Engineer: The target is a STAS domain-containing protein from Nocardiaceae.

Target sequence: MNNELADPATAAIAKGDVVFIGSSAALEDARTLAGALGHRRADTVDSSIDCAVVDDDVLDGICTATQAALLVQVRALDVPVLTVHDARTRFRIAAGVLSPT

Starting minibinder: SRERIRRAARILRRVWEARLGVDVLEAREDLVELFAEEGVELDDEDFRSARPGPERADPLARLARAARARYSPELRARLRRILLRYLNRPPR

This is the structural model for those sequences.
């Protein structure tokens, strides 16, 4: 099933991208962290994204029309939608920086 | 106050319906429960959908910002969780 993968970090980079929806500093920090840990960013929503990360402003409805449109597109794809806090933890666990327990 | 919270809930409904593609009526039970915990009983008027005219993007964000200023930090976190739950439900 996944014996073709060299290692988990490489497989994560090769398979799905992460779309970031928001304008806050906390979201930008999460985007930078994800890149440092080997996750690719997506500028658009398509079937290849692995998850979406949204900040509190977007969840509160304080967003641009473009950001709202991305969120609607993500809703249609049945992919995980994560807060910034949960995304940072997920990125570190996937990179082996944090233990899941 | 309860009236302030009800007004903010109606603004949130407009924002969610118009901007984020979430039908507030689908979230009705979660909102009723959440506001009841804050001592506010929502009724049918609070959920009556206003048929939108073309809303400008800046007015919706401004309304959402004003509504958020009326919420406690705890209520804001609960509302975000409700929306996040809808965003993670499988599409039809």
């Amino acid at each position: 099933m996944n014996n073709e993968l060299a290692d988990p970090a490489t497989a994560a980079i090769a398979k799905g991208d992460v779309v970031f929806i928001g304008s806050s500093a906390a979201l930008e920090d999460a985007r930078t962290l994800a890149g440092a840990l080997g996750h690719r960013r997506a500028d658009t929503v398509d079937s290849s994204i692995d998850c979406a990360v949204v900040d509190d402003d977007v969840l509160d409805g304080i967003c641009t029309a473009t950001q709202a449109a991305l969120l609607v597109q993500v809703r249609a794809l049945d992919v995980p939608v994560l807060t910034v806090h949960d995304a940072r933890t997920r990125f570190r666990i996937a990179a082996g920086v944090l233990s899941p327990t | 106050s309860r009236e302030r919270i009800r007004r903010a809930a109606r603004i949130l409904r407009r924002v969610w319906e118009a901007r984020l593609g979430v039908d507030v009526l689908e979230a009705r039970e979660d909102l009723v429960e959440l506001f009841a915990e804050e001592g506010v009983e929502l009724d049918d008027e609070d959920f009556r959908s206003a048929r939108p005219g073309p809303e400008r993007a800046d007015p919706l964000a401004r309304l959402a910002r004003a509504a958020r200023a009326r919420y406690s930090p705890e209520l804001r976190a609960r509302l975000r969780r409700i929306l996040l739950r809808y965003l993670n439900r499988p599409p039809r």

Analyst: All structures and binding outcomes here are computed predictions, not measurements.

Engineer: Would the binder swaps A57S, L84F and L87Q strengthen its grip? A57 grazes target A65; on helix 5, L84 rests against target V81 and T83, and L87 against L71, R75 and V81.

Analyst: No, the predicted grip is far weaker, with no reliable pose. Polar glutamine may suit that largely hydrophobic patch poorly, though any of the swaps could contribute.

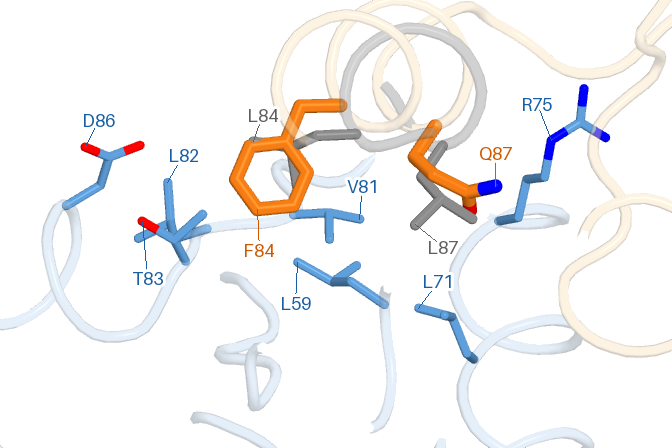
L84F and L87Q near target L71, R75, V81 and T83, with old side chains gray, new ones orange and target residues blue. In every panel, a dashed line is a polar contact in that particular model; the discussion ignores those that don't recur across predictions.

Engineer: Is the V15K, R19Y, N88D mutant going to bind worse? On helix 1, V15 touches target G61, and R19 touches C63 and A68. Binder N88 hydrogen-bonds to target V81's backbone.

Analyst: Yes, far worse in the prediction, without a dependable placement. One possibility is that aspartate cannot replace asparagine as a hydrogen-bond donor.

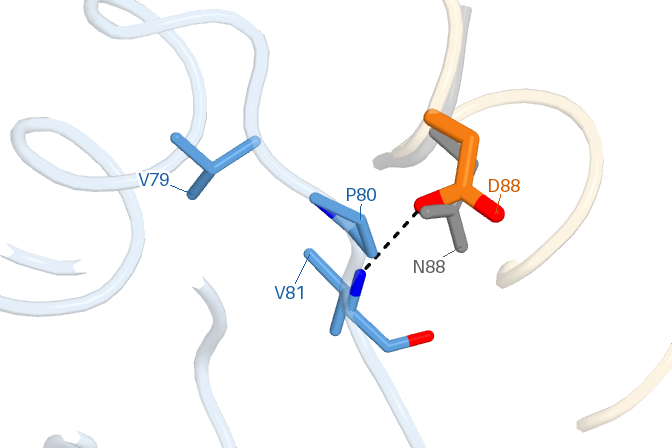
N88D beside target V79, P80 and V81.

Engineer: What does L20V do to affinity? This helix 1 leucine lies against target A68 and L71.

Analyst: Predicted affinity holds steady, so the starting design remains the incumbent. Valine only brushes target V72, suggesting leucine's contacts add little.

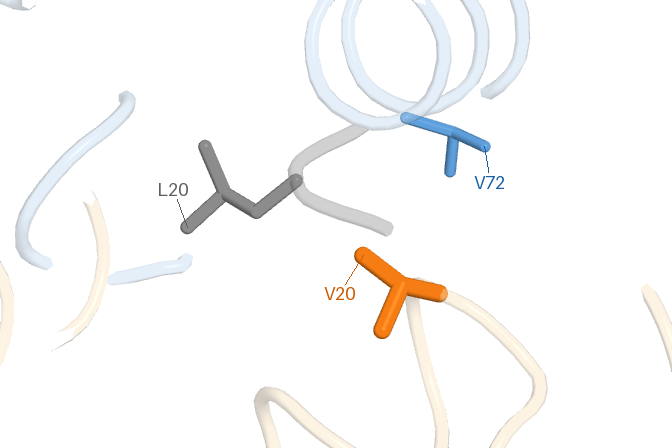
L20V near target V72.

Engineer: Predict the consequence of A64L, R65F and L87F for engagement. On helix 4, A64 meets target G61 and R65 meets I62; binder L87 covers target L71, R75 and V81.

Analyst: Probably much weaker engagement, with no trustworthy pose. The bulky replacements may not fit, but their effects cannot be separated.

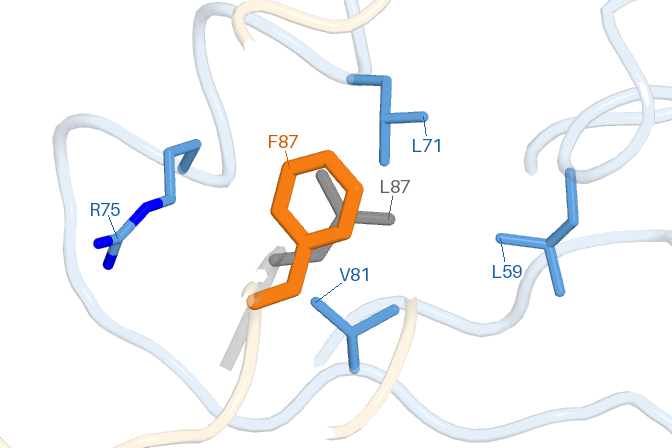
L87F among target L59, L71, R75 and V81.

Engineer: Would L20K, L84M and L87P tighten the grip? These leucines contact target A68 and L71, V81 and T83, and L71, R75 and V81, respectively.

Analyst: No, modelled binding falls sharply and no convincing complex emerges. Proline may distort helix 5, and lysine brings charge to a nonpolar surface.

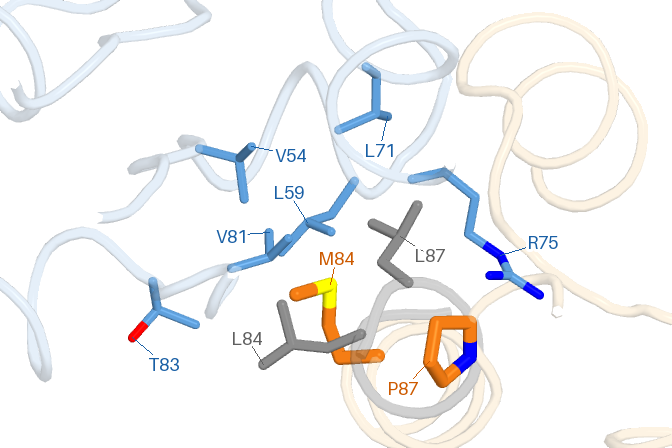
L84M and L87P near target L71, R75, V81 and T83.

Engineer: Will R19Q bind worse? The arginine leans on target C63 and A68.

Analyst: No, it is predicted to bind better and becomes the incumbent. Glutamine only skims target G61, C63, A68 and V72. Binder A57 settles against target A65, while binder P91 leaves target A76. These contacts don't readily explain the gain.

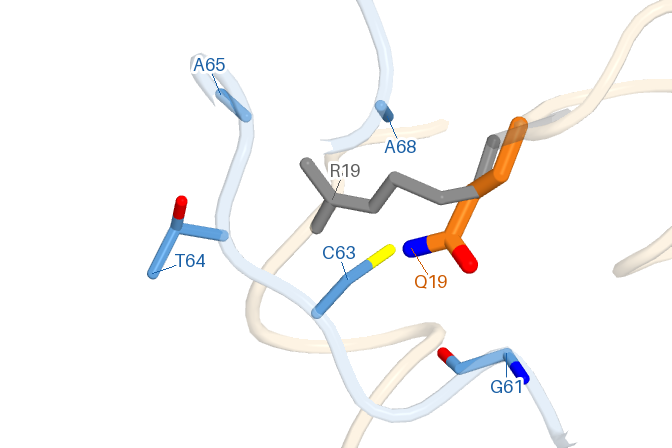
R19Q near target G61, C63, A65 and A68.

Engineer: What do L20F and L34A do to affinity? L20 now lightly touches target V58, L59, L71 and V72; L34, on helix 2, has no lasting contact.

Analyst: They raise predicted affinity, and both are kept. F20 presses against target G61, C63 and L71. Binder G21's backbone gains a hydrogen bond to target R75, though V15 loosens from target G61. The larger ring plausibly fills the surface better; A34 makes no steady contact but could help indirectly.

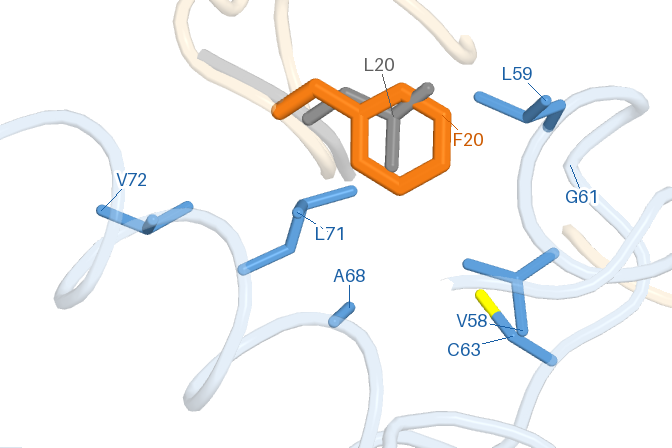
L20F among target G61, C63 and L71.

Engineer: Predict engagement with F20I and R80Y. Besides replacing that ring, this changes a helix 5 arginine that touches target L59 and salt-bridges D56 and D60.

Analyst: Probably far weaker. I20 contacts target L59 and L71. Y80 hydrogen-bonds to target D60, but both salt bridges vanish, as does binder G21's bond. Losing the charge, the ring or both could explain it.

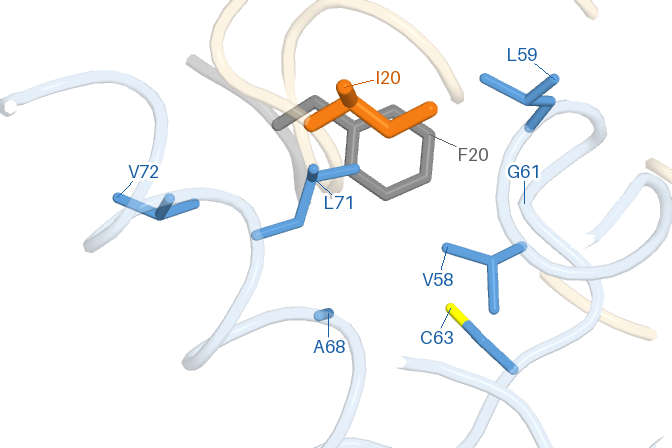
F20I near target L59, G61, C63 and L71.

Engineer: Would V22W and R80L strengthen the grip? Loop residue V22 grazes target R75, while R80 pairs with target D56 and D60.

Analyst: No, the computed grip weakens greatly. W22 finds no stable partner, and L80 touches target D56 and L59 without salt bridges. Binder R76 now pairs with target D60, apparently too little compensation.

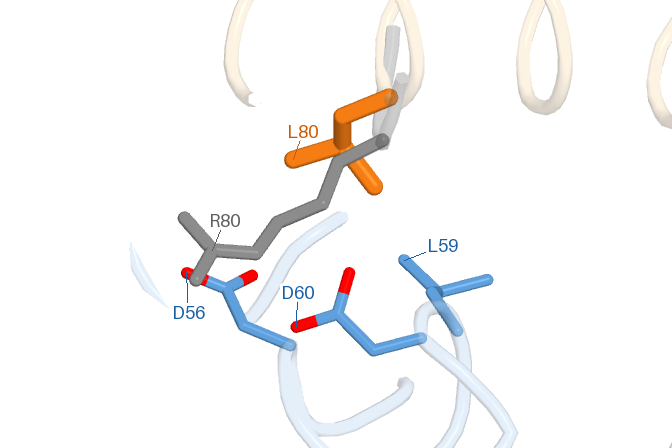
R80L beside target D56, L59 and D60.

Engineer: Is R68Y going to bind worse? This helix 4 arginine salt-bridges target D57 and D60 and touches I62.

Analyst: Yes, predicted binding is worse. Tyrosine keeps only packing against target D60, so this acidic patch likely prefers a positive partner.

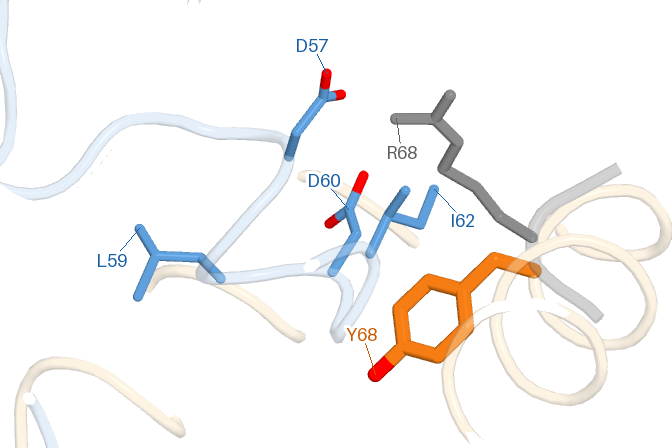
R68Y beside target D57, D60 and I62.

Engineer: How do R14M, G53R and A61S affect affinity? Only A61, on helix 4, consistently touches the target, at I62.

Analyst: Expected affinity is about the same, so the incumbent stays. S61 hydrogen-bonds to the backbone of target G61 and C63, perhaps only repaying the cost of shedding water.

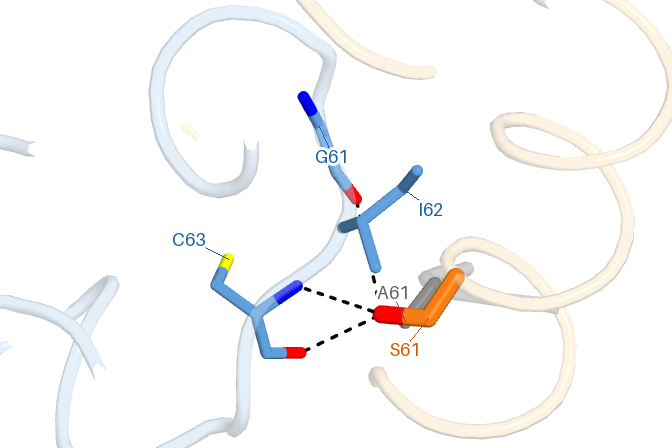
A61S beside target G61, I62 and C63.

Engineer: Predict the consequence of L60K, L84D and L87G. L60, on helix 4, brushes target G61; L84 and L87 both meet target V81, with L87 also reaching target L71.

Analyst: Probably much weaker engagement, with no credible pose. Aspartate and glycine likely remove hydrophobic packing and may destabilize helix 5.

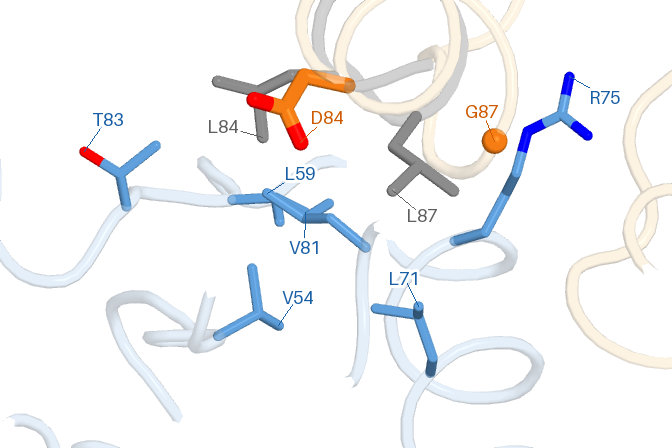
L87G and L84D near target L59, L71 and V81.

Engineer: Would R80E alone improve the grip? It replaces the partner of target D56 and D60.

Analyst: No, predicted binding is far weaker and the placement uncertain. Glutamate probably repels those aspartates, consistent with the other R80 mutants suffering from lost positive charge.

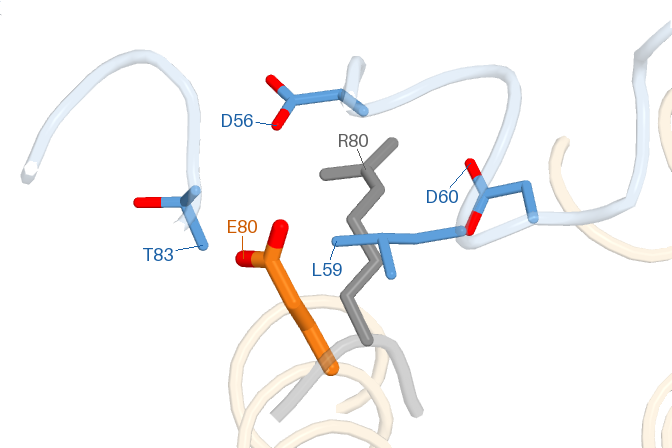
R80E near target D56, L59 and D60.

Engineer: Will V15I, F20A and N88Q bind worse? V15 skims target G61, F20 covers target G61, C63 and L71, and N88 both touches and hydrogen-bonds to target V81.

Analyst: Yes, far worse as modelled. I15 packs against target G61, and Q88 keeps the hydrogen bond but loses its packing. A20 scarcely reaches target L71 and V72, making the missing ring a plausible cause.

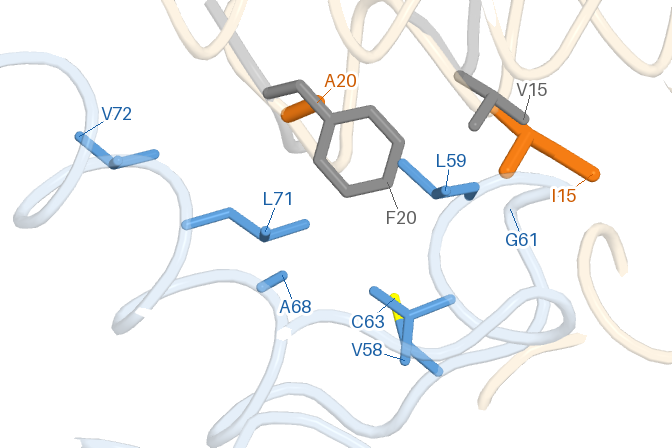
F20A and V15I near target G61, C63, L71 and V72.

Engineer: What do Q19R, L25R and A34L do to affinity? Q19 lightly touches target G61, C63, A68 and V72; the other two, on helix 2, lack steady contacts.

Analyst: They lower predicted affinity greatly. R19 regains target C63 and A68 and hydrogen-bonds to C63's backbone, while binder F20 loses C63. Arginine may compete with the ring, though the helix 2 swaps could also matter.

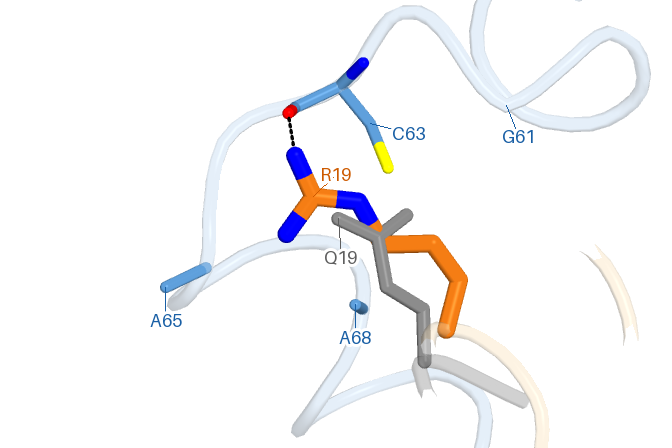
Q19R near target G61, C63 and A68.

Engineer: Predict engagement with E17Q, Q19F and L84V. E17, on helix 1, has no regular contact, Q19 has those light ones, and L84 rests on target V81.

Analyst: Probably stronger, and this becomes the incumbent. F19 lies against target G61, C63 and A68, V84 meets target L59, and Q17 grazes target R75. Binder F20 shifts from target G61 and C63 to L59, and binder G21's bond goes. New hydrophobic packing may outweigh those losses, but no single swap can take credit.

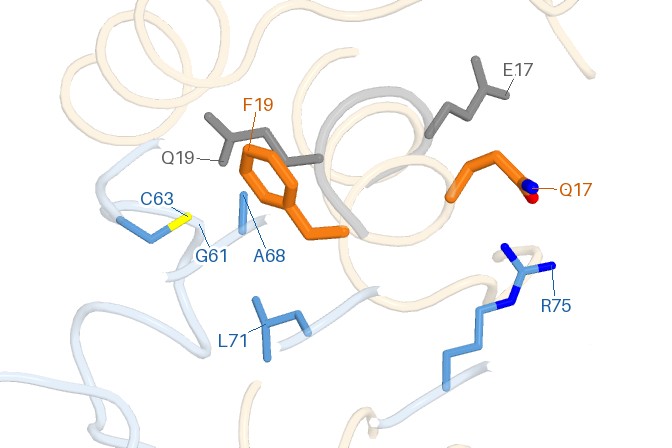
Q19F and E17Q near target G61, C63, A68 and R75.

Engineer: Would L12Q, R13M and F19Q strengthen the grip? On helix 1, L12 and R13 lack persistent contacts, while F19 covers target G61, C63 and A68.

Analyst: Yes, predicted binding strengthens, and all are kept. Binder Q12, W16 and Q19 hydrogen-bond to the target backbone at D60, L59 and G61, respectively. F20 trades target L59 for V58 and G61. Satisfying that stretch of backbone probably helps, though the swaps aren't isolated.

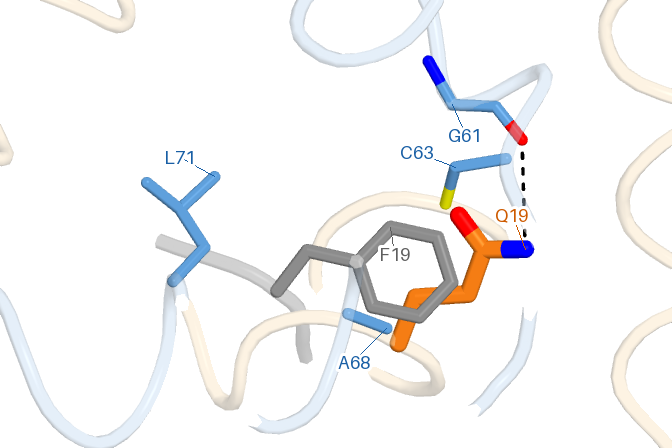
F19Q near target G61, C63, A68 and L71.

Engineer: Which design is best overall?

Analyst: That last mutant, with a confidently modelled interface and far better predicted binding than the start. It carries L12Q, R13M, E17Q, R19Q, L20F, L34A and L84V.

Final sequence: SRERIRRAARIQMRVWQAQFGVDVLEAREDLVEAFAEEGVELDDEDFRSARPGPERADPLARLARAARARYSPELRARLRRILVRYLNRPPR

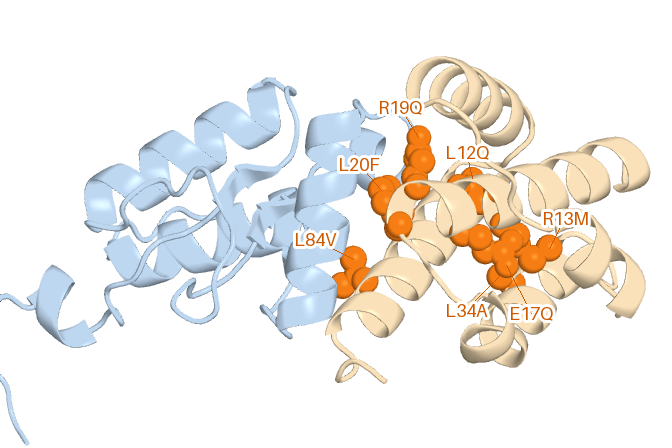
The final complex, with the target pale blue, the binder pale orange and side chains that differ from the start as orange spheres.

Engineer: What does this target want from a binder?

Analyst: The predictions favor arginines at binder positions 68 and 80, facing target D56, D57 and D60; single swaps support both. On helix 1, they favor glutamine over arginine at 19 and, from combined swaps, phenylalanine at 20 against the target surface around G61 and L71. Binder Q12, W16 and Q19 supply hydrogen bonds to the target backbone.

On helix 5, the favored design has aliphatic side chains at 83, 84 and 87 over target L59, L71 and V81, and asparagine at 88 for target V81's backbone. On helix 4, it keeps small A64 against target G61 and R65 against target I62.

Avoid removing or reversing the positive charges facing the aspartates. Be wary of shrinking F20 or replacing L87: every such mutant has far weaker predicted binding, although each carries other swaps too.